Side-chain changes in a minibinder against a KaiC-like protein

The target was a KaiC-like domain-containing protein from Candidatus Woesearchaeota.

Target sequence: MIDLAKFTKELSNCLEGGIVLVETSASKILEVHLEAVKWLSKQKYTQIILSTTRPCKNLLELYQKNNIDTDKLIILCTCCKEKNNTKQEKNNIIHIKNNSSLLEITFSLGECIKLIKAKKTIFIDSINTLLIHNEPNSLAKFIHSVLTKMRLNNVSGLLISLDLKMDKEIRAEIAQLCDRVIRV

Starting binder sequence: MSLLEALEEAKKSAEEAAKELEKAAKKTKDPEDKEQLRHLANILDKLVFIIQLMMKEEMIQEKEKKKN

This is the structural model for those sequences.
């Protein structure tokens, strides 16, 4: 169970264009994800959520079960080809074809930054699962490109990283691109 | 016709066109022609994504207006 008061206080530093890297364990990552989304929803952010760890319909179901207001959630689905069947799925889930391509994800996030005019944040859960299918240097370039676009457009960001055996140099490079690192 | 209704119609048309191009690419033997068909389908997939974002932004704006 995470220290929610400390976590939400540190998240408040993400207001108005802040980019935060959250490092957590596999046992805590779902709680971190749900509490962050809930807090951001209460702050009236439109959230662009790239989830690589859970099927998008399962994630939407978890948000509803946890009483998270989904009105301003955009879930970018990289993991399934299923059609959106319910009104809620049609309203909240946008599928990205060719889900292993960082170039396609970069395009998609770039369009989100351009076309969503409301106060918004980009939420990536998790950086580590992108490494399963992508070379570390390609991931670093992807993160640099996305974060640069976010900074130029004053878009807040939340990046989740698991404590895994990955290249310390790449992890440090990503952390250096963020305004804050939170350990939960 | 509302903007949201127009975007929904355009999305459906683009989705169907992309689907037909993918089918044609599978039936095409010439590698260069196959790649051109897949490229066009890819462009339509990107258009569908953009339309969906425009629809979502419109829905958010409509809800903000109702709160006022």
């Amino acid at each position: 169970m995470i220290d929610l008061a400390k976590f939400t206080k540190e998240l408040s530093n993400c207001l108005e264009g802040g980019i935060v890297l959250v490092e957590t364990s596999a046992s805590k990552i779902l709680e971190v994800h749900l509490e962050a989304v809930k807090w951001l929803s209460k702050q009236k952010y439109t959230q662009i959520i790239l989830s690589t760890t859970r099927p998008c319909k399962n994630l939407l179901e978890l948000y509803q079960k946890n009483n998270i207001d989904t009105d301003k959630l955009i879930i970018l689905c990289t993991c399934c080809k299923e059609k959106n069947n319910t009104k809620q799925e049609k309203n909240n889930i946008i599928h990205i074809k060719n889900n292993s391509s960082l170039l396609e994800i970069t395009f998609s996030l770039g369009e989100c930054i351009k076309l969503i005019k409301a106060k918004k944040t980009i939420f990536i859960d998790s950086i580590n699962t992108l490494l399963i299918h992508n070379e570390p240097n390609s991931l670093a370039k992807f993160i640099h490109s996305v974060l640069t676009k976010m900074r130029l457009n004053n878009v807040s960001g939340l990046l989740i990283s698991l404590d895994l055996k990955m290249d310390k140099e790449i992890r440090a490079e990503i952390a250096q691109l963020c305004d804050r690192v939170i350990r939960v | 016709m509302s903007l949201l209704e127009a975007l929904e119609e355009a999305k459906k048309s683009a989705e169907e066109a992309a689907k037909e191009l993918e089918k044609a690419a599978k039936k095409t033997k010439d590698p260069e022609d196959k790649e051109q068909l897949r490229h066009l389908a890819n462009i339509l997939d990107k258009l569908v994504f953009i339309i969906q974002l425009m629809m979502k932004e419109e829905m958010i704006q409509e809800k903000e207006k109702k709160k006022n």

All structures and changes in binding described here were predicted by computation, and none was measured.

1. E64A left predicted binding unchanged. In the binder's second helix, E64 had formed a salt bridge with the target's K72, whereas alanine found no lasting partner. The bridge therefore appeared to contribute little, as is common for exposed ion pairs. The starting design remained the current lead.

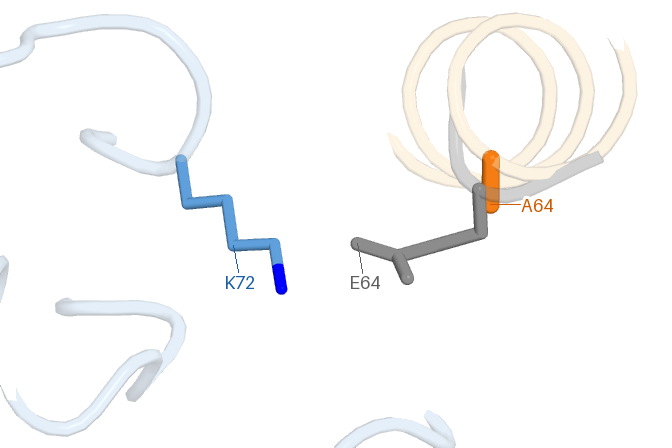
E64A near the target's K72, with the old side chain in gray, the new one in orange and target residues in blue. These views use one predicted model apiece and draw its polar contacts as dashes; the discussion ignores those that don't recur across predictions.

2. D45Q/F49L/E57Y/E64W scored far below the current lead. The changes removed the charges that paired with the target's K97 and K72, shrank a ring lying against its L76, I94, S108 and E111, and placed a bulky tyrosine where glutamate had met its I116 and K117. The variant could not be placed reliably on the target, so the cause remained unclear.

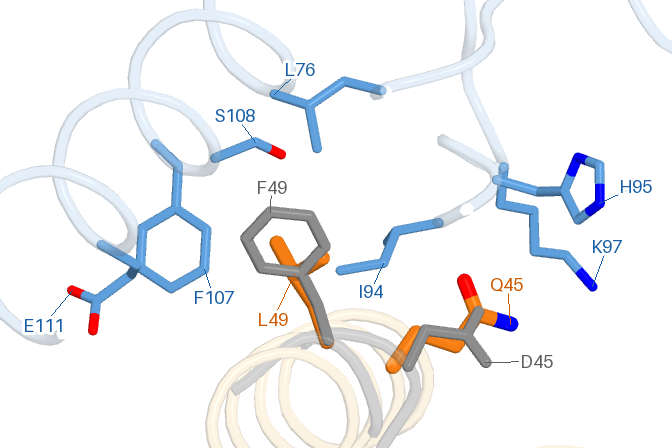
F49L and D45Q, shown with target residues L76, I94, K97, F107, S108 and E111.

3. L53V was expected to enhance affinity and became the current lead. Leucine, in the second helix, had touched the target's I94, E111, C112 and L115. Valine kept C112 and L115 and reached I116, while the binder's F49, M54 and I60 gained contacts with the target's C112, L115 and K72, respectively. The shorter hydrophobic side chain may have let the helix settle more snugly.

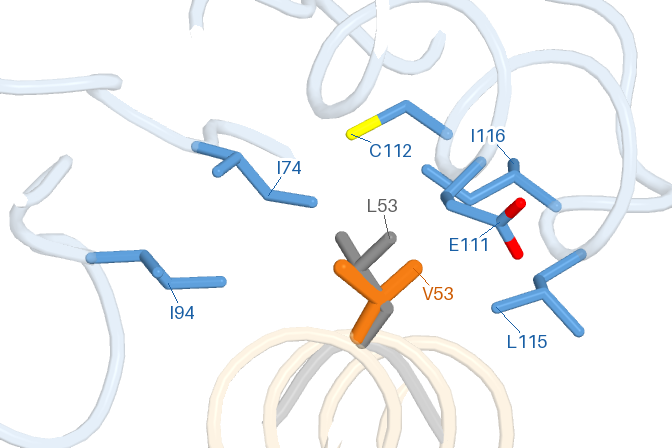
L53V among target residues I94, E111, C112, L115 and I116.

4. With K56F, computed binding stayed about level, and the change was set aside. Lysine had hydrogen-bonded to the backbone of the target's D71 and N91 and touched its I74. The phenyl ring instead lay against the target's T46, K72, L73, I74 and I116. The broader packing may have been offset by the loss of those hydrogen bonds and of a salt bridge between the binder's K46 and the target's E104.

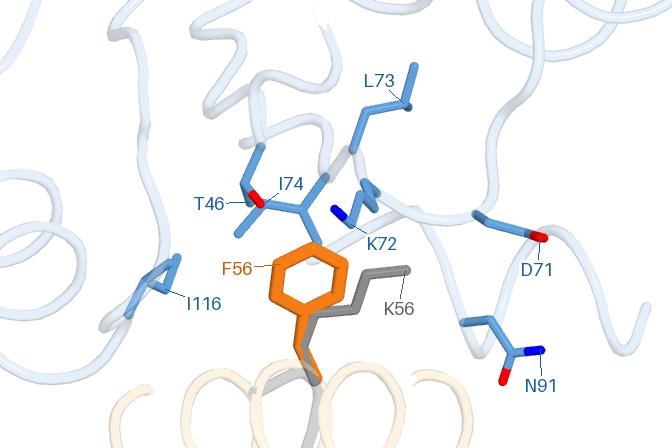
K56F with target residues T46, D71, K72, L73, I74, N91 and I116.

5. I50F/E57H/M59Y/I60V was predicted to bind much more weakly. The binder's I50 had rested against the target's F107 and E111, but phenylalanine met L115 instead, suggesting that the ring did not fit the same space. H57 retained the target's K117 but lost I116, Y59 only grazed the target, and V60 kept the contact with its K72. No single change could be held responsible.

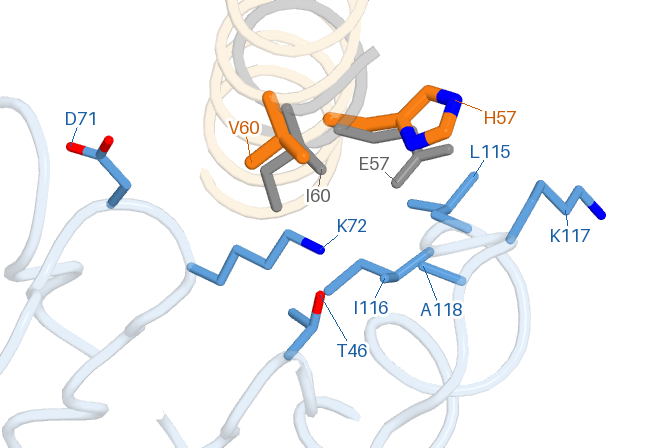
E57H and I60V near target residues K72, I116 and K117.

6. K46R/F49V/K56F/E57Q improved predicted binding, and all four changes joined L53V in the current lead. R46 preserved lysine's salt bridge with the target's E104 and its contact with F107. The smaller V49 gave up the target's L76, E111 and C112, kept I94 and S108, and gained F107. F56 spread over the same patch as in variant 4, now including the target's N92, and Q57 hydrogen-bonded to the backbone of its K117.

The binder's N42 and Q52 also gained hydrogen bonds, to the target's E104 and I93 backbone, respectively. Since K56F alone had been neutral, the gain presumably came from the other changes or from the combination.

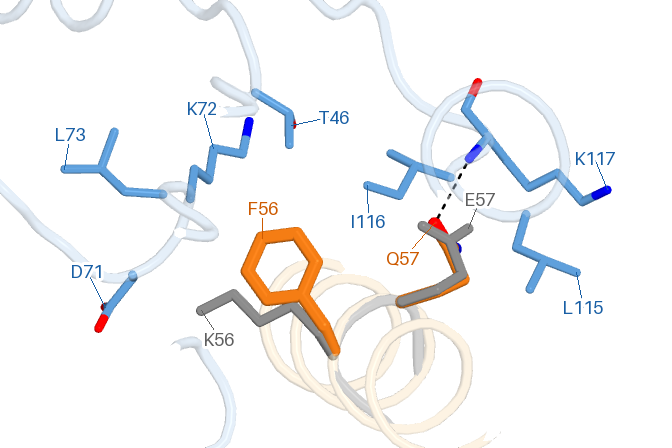
K56F and E57Q with target residues T46, K72, L73, I116 and K117.

7. I60L made no appreciable difference to computed binding and was not kept. Isoleucine had only skimmed the target's T46 and D71. Leucine leaned against its K72, while the binder's E64 lost its salt bridge to that lysine, so one minor contact seemed to replace another.

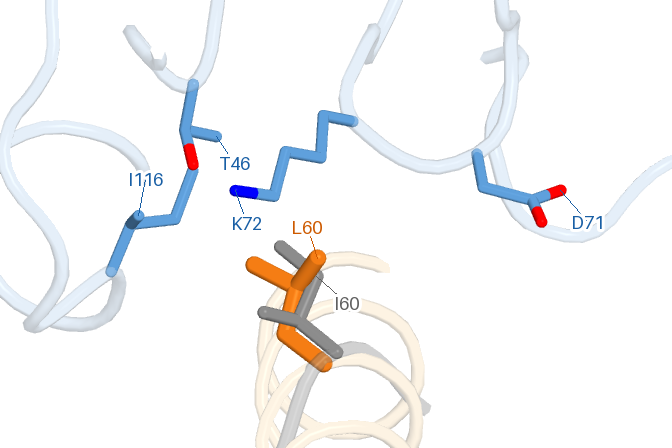
I60L near target residues T46, D71 and K72.

8. Computed binding fell steeply with E22D/Q52L/V53N/I60E, and no dependable complex was obtained. The changes shortened the first-helix acid that paired with the target's K97, removed the amide that bonded to its I93 backbone, and added a charge at binder position 60. A polar asparagine facing the target's C112, L115 and I116 was a plausible liability, although it was not tested alone.

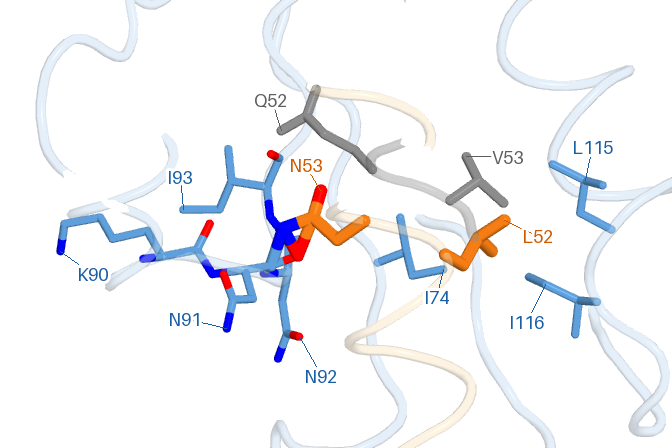
V53N and Q52L with target residues I74, I93, L115 and I116.

9. E8D/V53P/M59K/K63I was expected to reduce affinity greatly. P53 still touched the target's C112, L115 and I116, but proline lacks a backbone NH and may have strained the helix. I63 could not keep the salt bridge with the target's D71, K59 only brushed its N91 and N92, and D8 lost an already faint contact. The binder's N42 and V49 also parted from the target's E104 and I94, respectively.

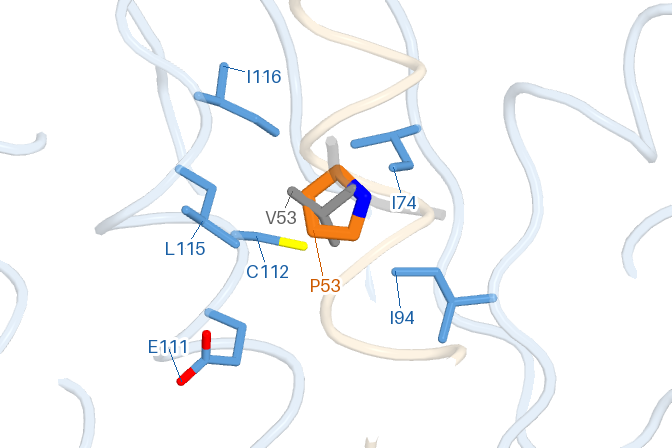
V53P beside target residues C112, L115 and I116.

10. L3K scored about level with the current lead and was not adopted. Neither side chain at the start of the binder's first helix engaged the target, which probably explained why the added charge was tolerated.

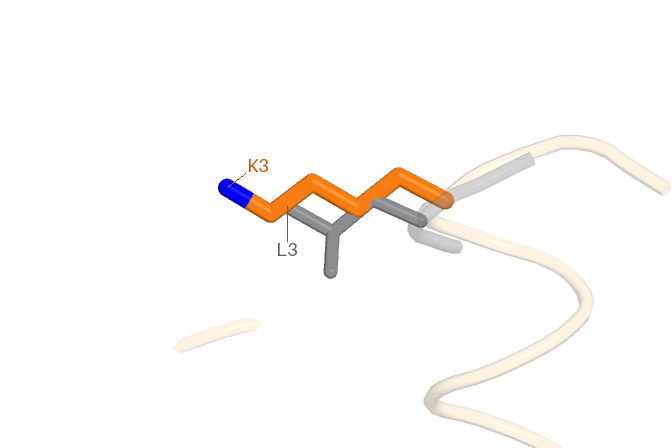
L3K, with no target residue close enough to be drawn.

11. Predicted binding was unchanged by D45N, so aspartate stayed. Asparagine still lay against the target's K97 but could not form the salt bridge. The charge at this binder position thus seemed dispensable, at least with a side chain of similar shape.

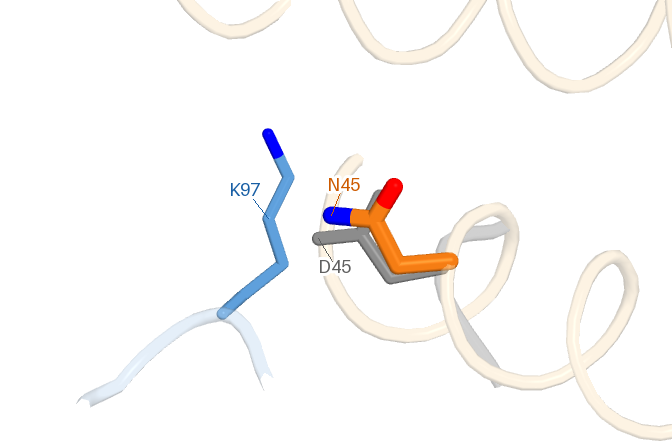
D45N beside the target's K97.

12. P31K had no evident effect on predicted affinity and was not retained. The position lay early in the binder's second helix, where neither proline nor lysine made a persistent contact with the target.

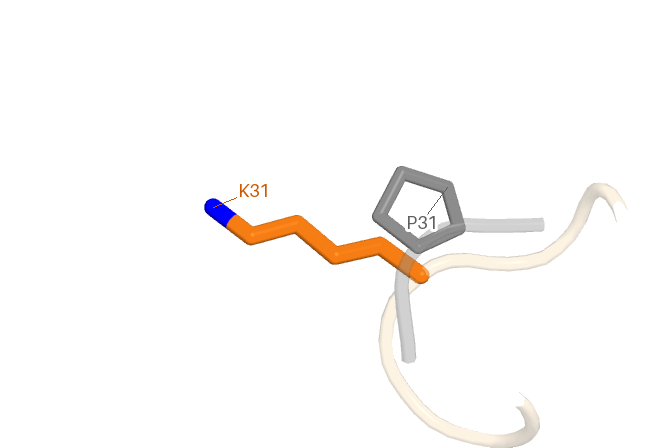
P31K, with no target residue within drawing range.

13. K66G likewise left computed binding where it was, and lysine was kept. Neither residue held a contact with the target, and glycine's tendency to loosen a helix probably mattered little so near the binder's C-terminus.

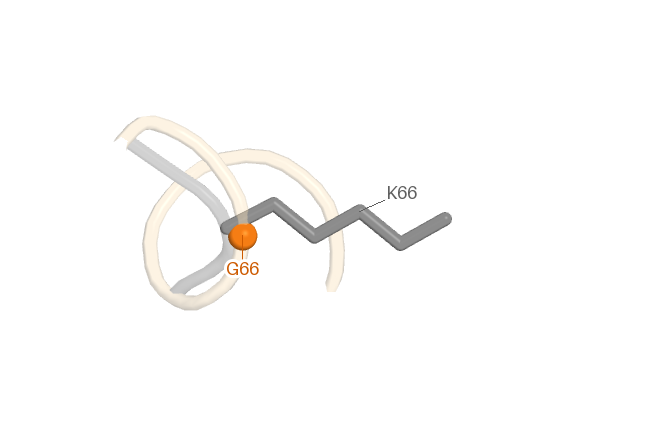
K66G, with no target residue near enough to show.

14. D45P/Q52L/Q57D/E64L was predicted to bind more weakly than the current lead. D57 kept the backbone hydrogen bond to the target's K117 and added a salt bridge with it and a contact with I116. However, P45 and L64 lost the target's K97 and K72, L52 exchanged its I93 and I94 for N91, and the binder's N42 no longer bonded to E104. As both lost salt bridges had seemed expendable, a proline within the helix or the leucine at 52 was a likelier cause.

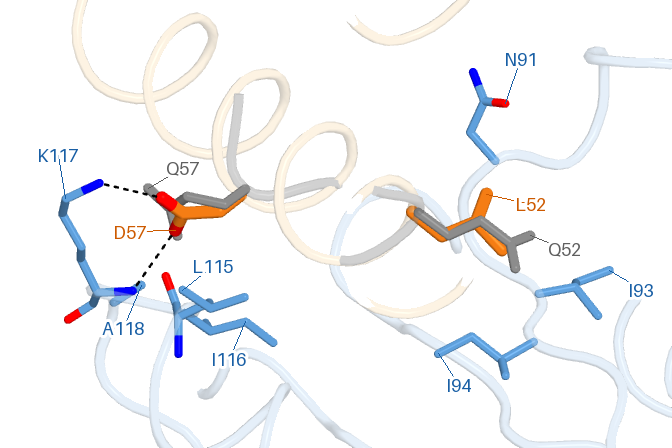
Q57D and Q52L with target residues N91, I93, I94, I116 and K117.

15. Q52S scored much the same as the current lead and was not carried forward. Serine retained the contact with the target's I94 but lost the hydrogen bond to its I93 backbone, while the binder's E8 gained a salt bridge with the target's K90. That hydrogen bond appeared inessential, although the new bridge may have compensated.

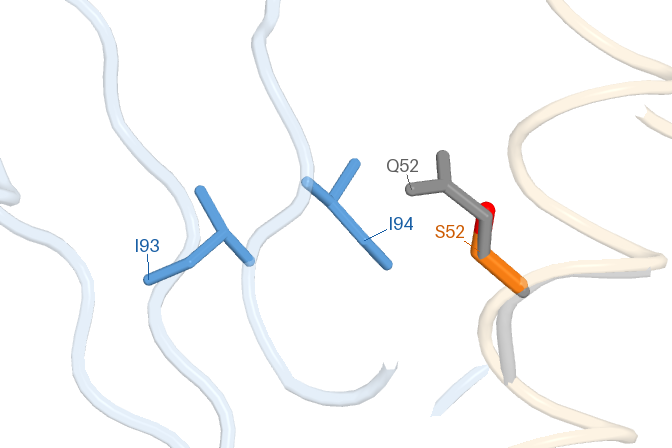
Q52S beside target residues I93 and I94.

16. With E8K/V49A/F56L/K63A, predicted binding was sharply reduced. A49 lost the target's I94 and F107 and scarcely reached S108. L56 touched its I74, N91 and N92 but left T46, K72, L73 and I116 uncovered. A63 lost the salt bridge with the target's D71, K8 had no partner, and the binder's N42 again lost its hydrogen bond. Shrinking several interface side chains together probably removed too much packing.

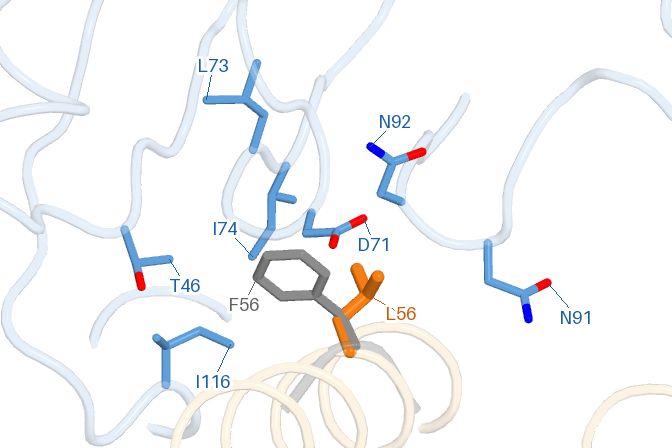
F56L with target residues T46, L73, I74, N91, N92 and I116.

17. Computed binding went down with H39Y/D45N/F56R/M59E. R56 hydrogen-bonded to the backbone of the target's T70, D71 and L73, and E59 to its N91, but the ring's contacts with T46, K72 and I116 disappeared, as did the hydrogen bond from the binder's Q52. Y39 made no contact and D45N had been neutral alone, which pointed to positions 56 and 59. Their new polar bonds may not have repaid the lost packing and the cost of shedding water.

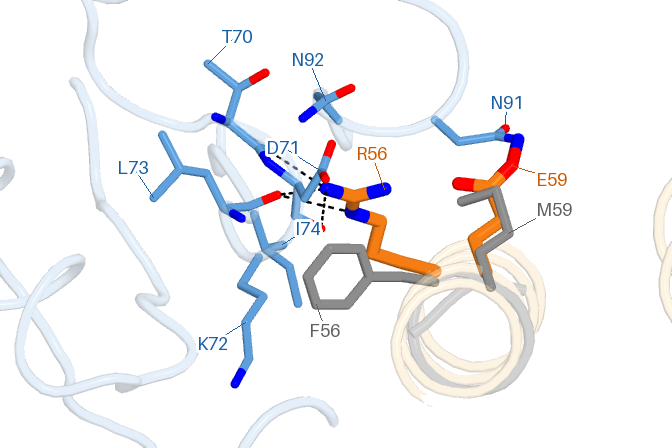
F56R and M59E with target residues T70, D71, L73, I74 and N91.

18. V49N/V53L/F56N/I60H scored far below the current lead, and the binder shifted on the target. N49 and L53 merely grazed the target's loop around K87, K90 and N92, while N56 and H60 had no stable partners. The binder's N42, R46 and Q52 all lost their polar bonds. Leucine at 53 had been compatible with the original site, so the polar replacements at 49 and 56 were the more likely reason for the shift.

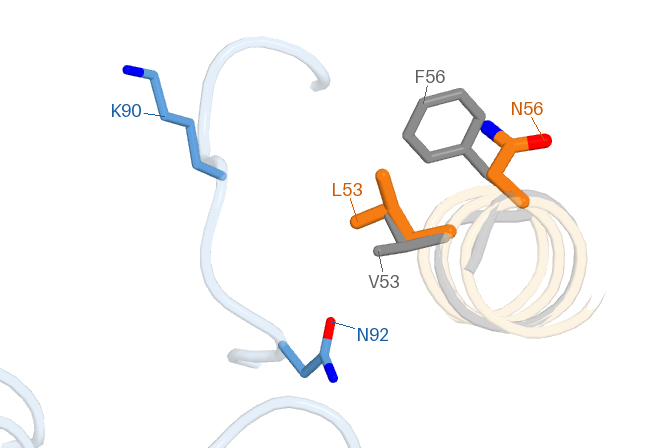
F56N and V53L near target residues K90 and N92, with the old binder laid onto the new pose.

The best design was variant 6, which carried K46R/F49V/L53V/K56F/E57Q. It had a confidently modelled interface and was predicted to bind far more tightly than the starting design.

Final binder sequence: MSLLEALEEAKKSAEEAAKELEKAAKKTKDPEDKEQLRHLANILDRLVVIIQVMMFQEMIQEKEKKKN

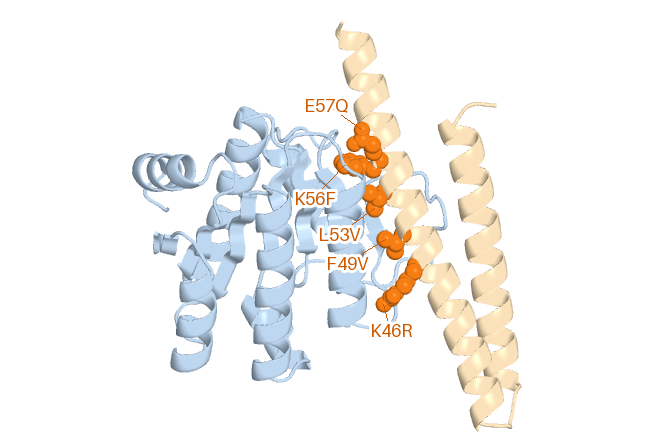
The final complex, with the target in pale blue, the binder in pale orange and the side chains that differ from the start as orange spheres.

For this target, the predictions favored an unbroken helix with a hydrophobic face at binder positions 49, 50, 53 and 56. Valine at 53, against the target's C112, L115 and I116, had the clearest support, being the only change to improve predicted binding alone. It was accompanied by compact branched residues at 49 and 50, beside the target's F107, and by phenylalanine at 56, over its I74 and I116, although that ring's advantage appeared only in combination.

Around this face, the favored design placed a positive residue at 46 and an asparagine at 42 toward the target's E104, a lysine at 63 toward its D71, and a glutamine at 57 toward its K117 backbone. The salt bridges from binder positions 45 and 64 and the hydrogen bond from 52 each seemed optional. On the evidence of combined changes only, the predictions argued against polar or very small residues on the hydrophobic face, a bulky ring at 50, and proline within the binding stretch of the helix.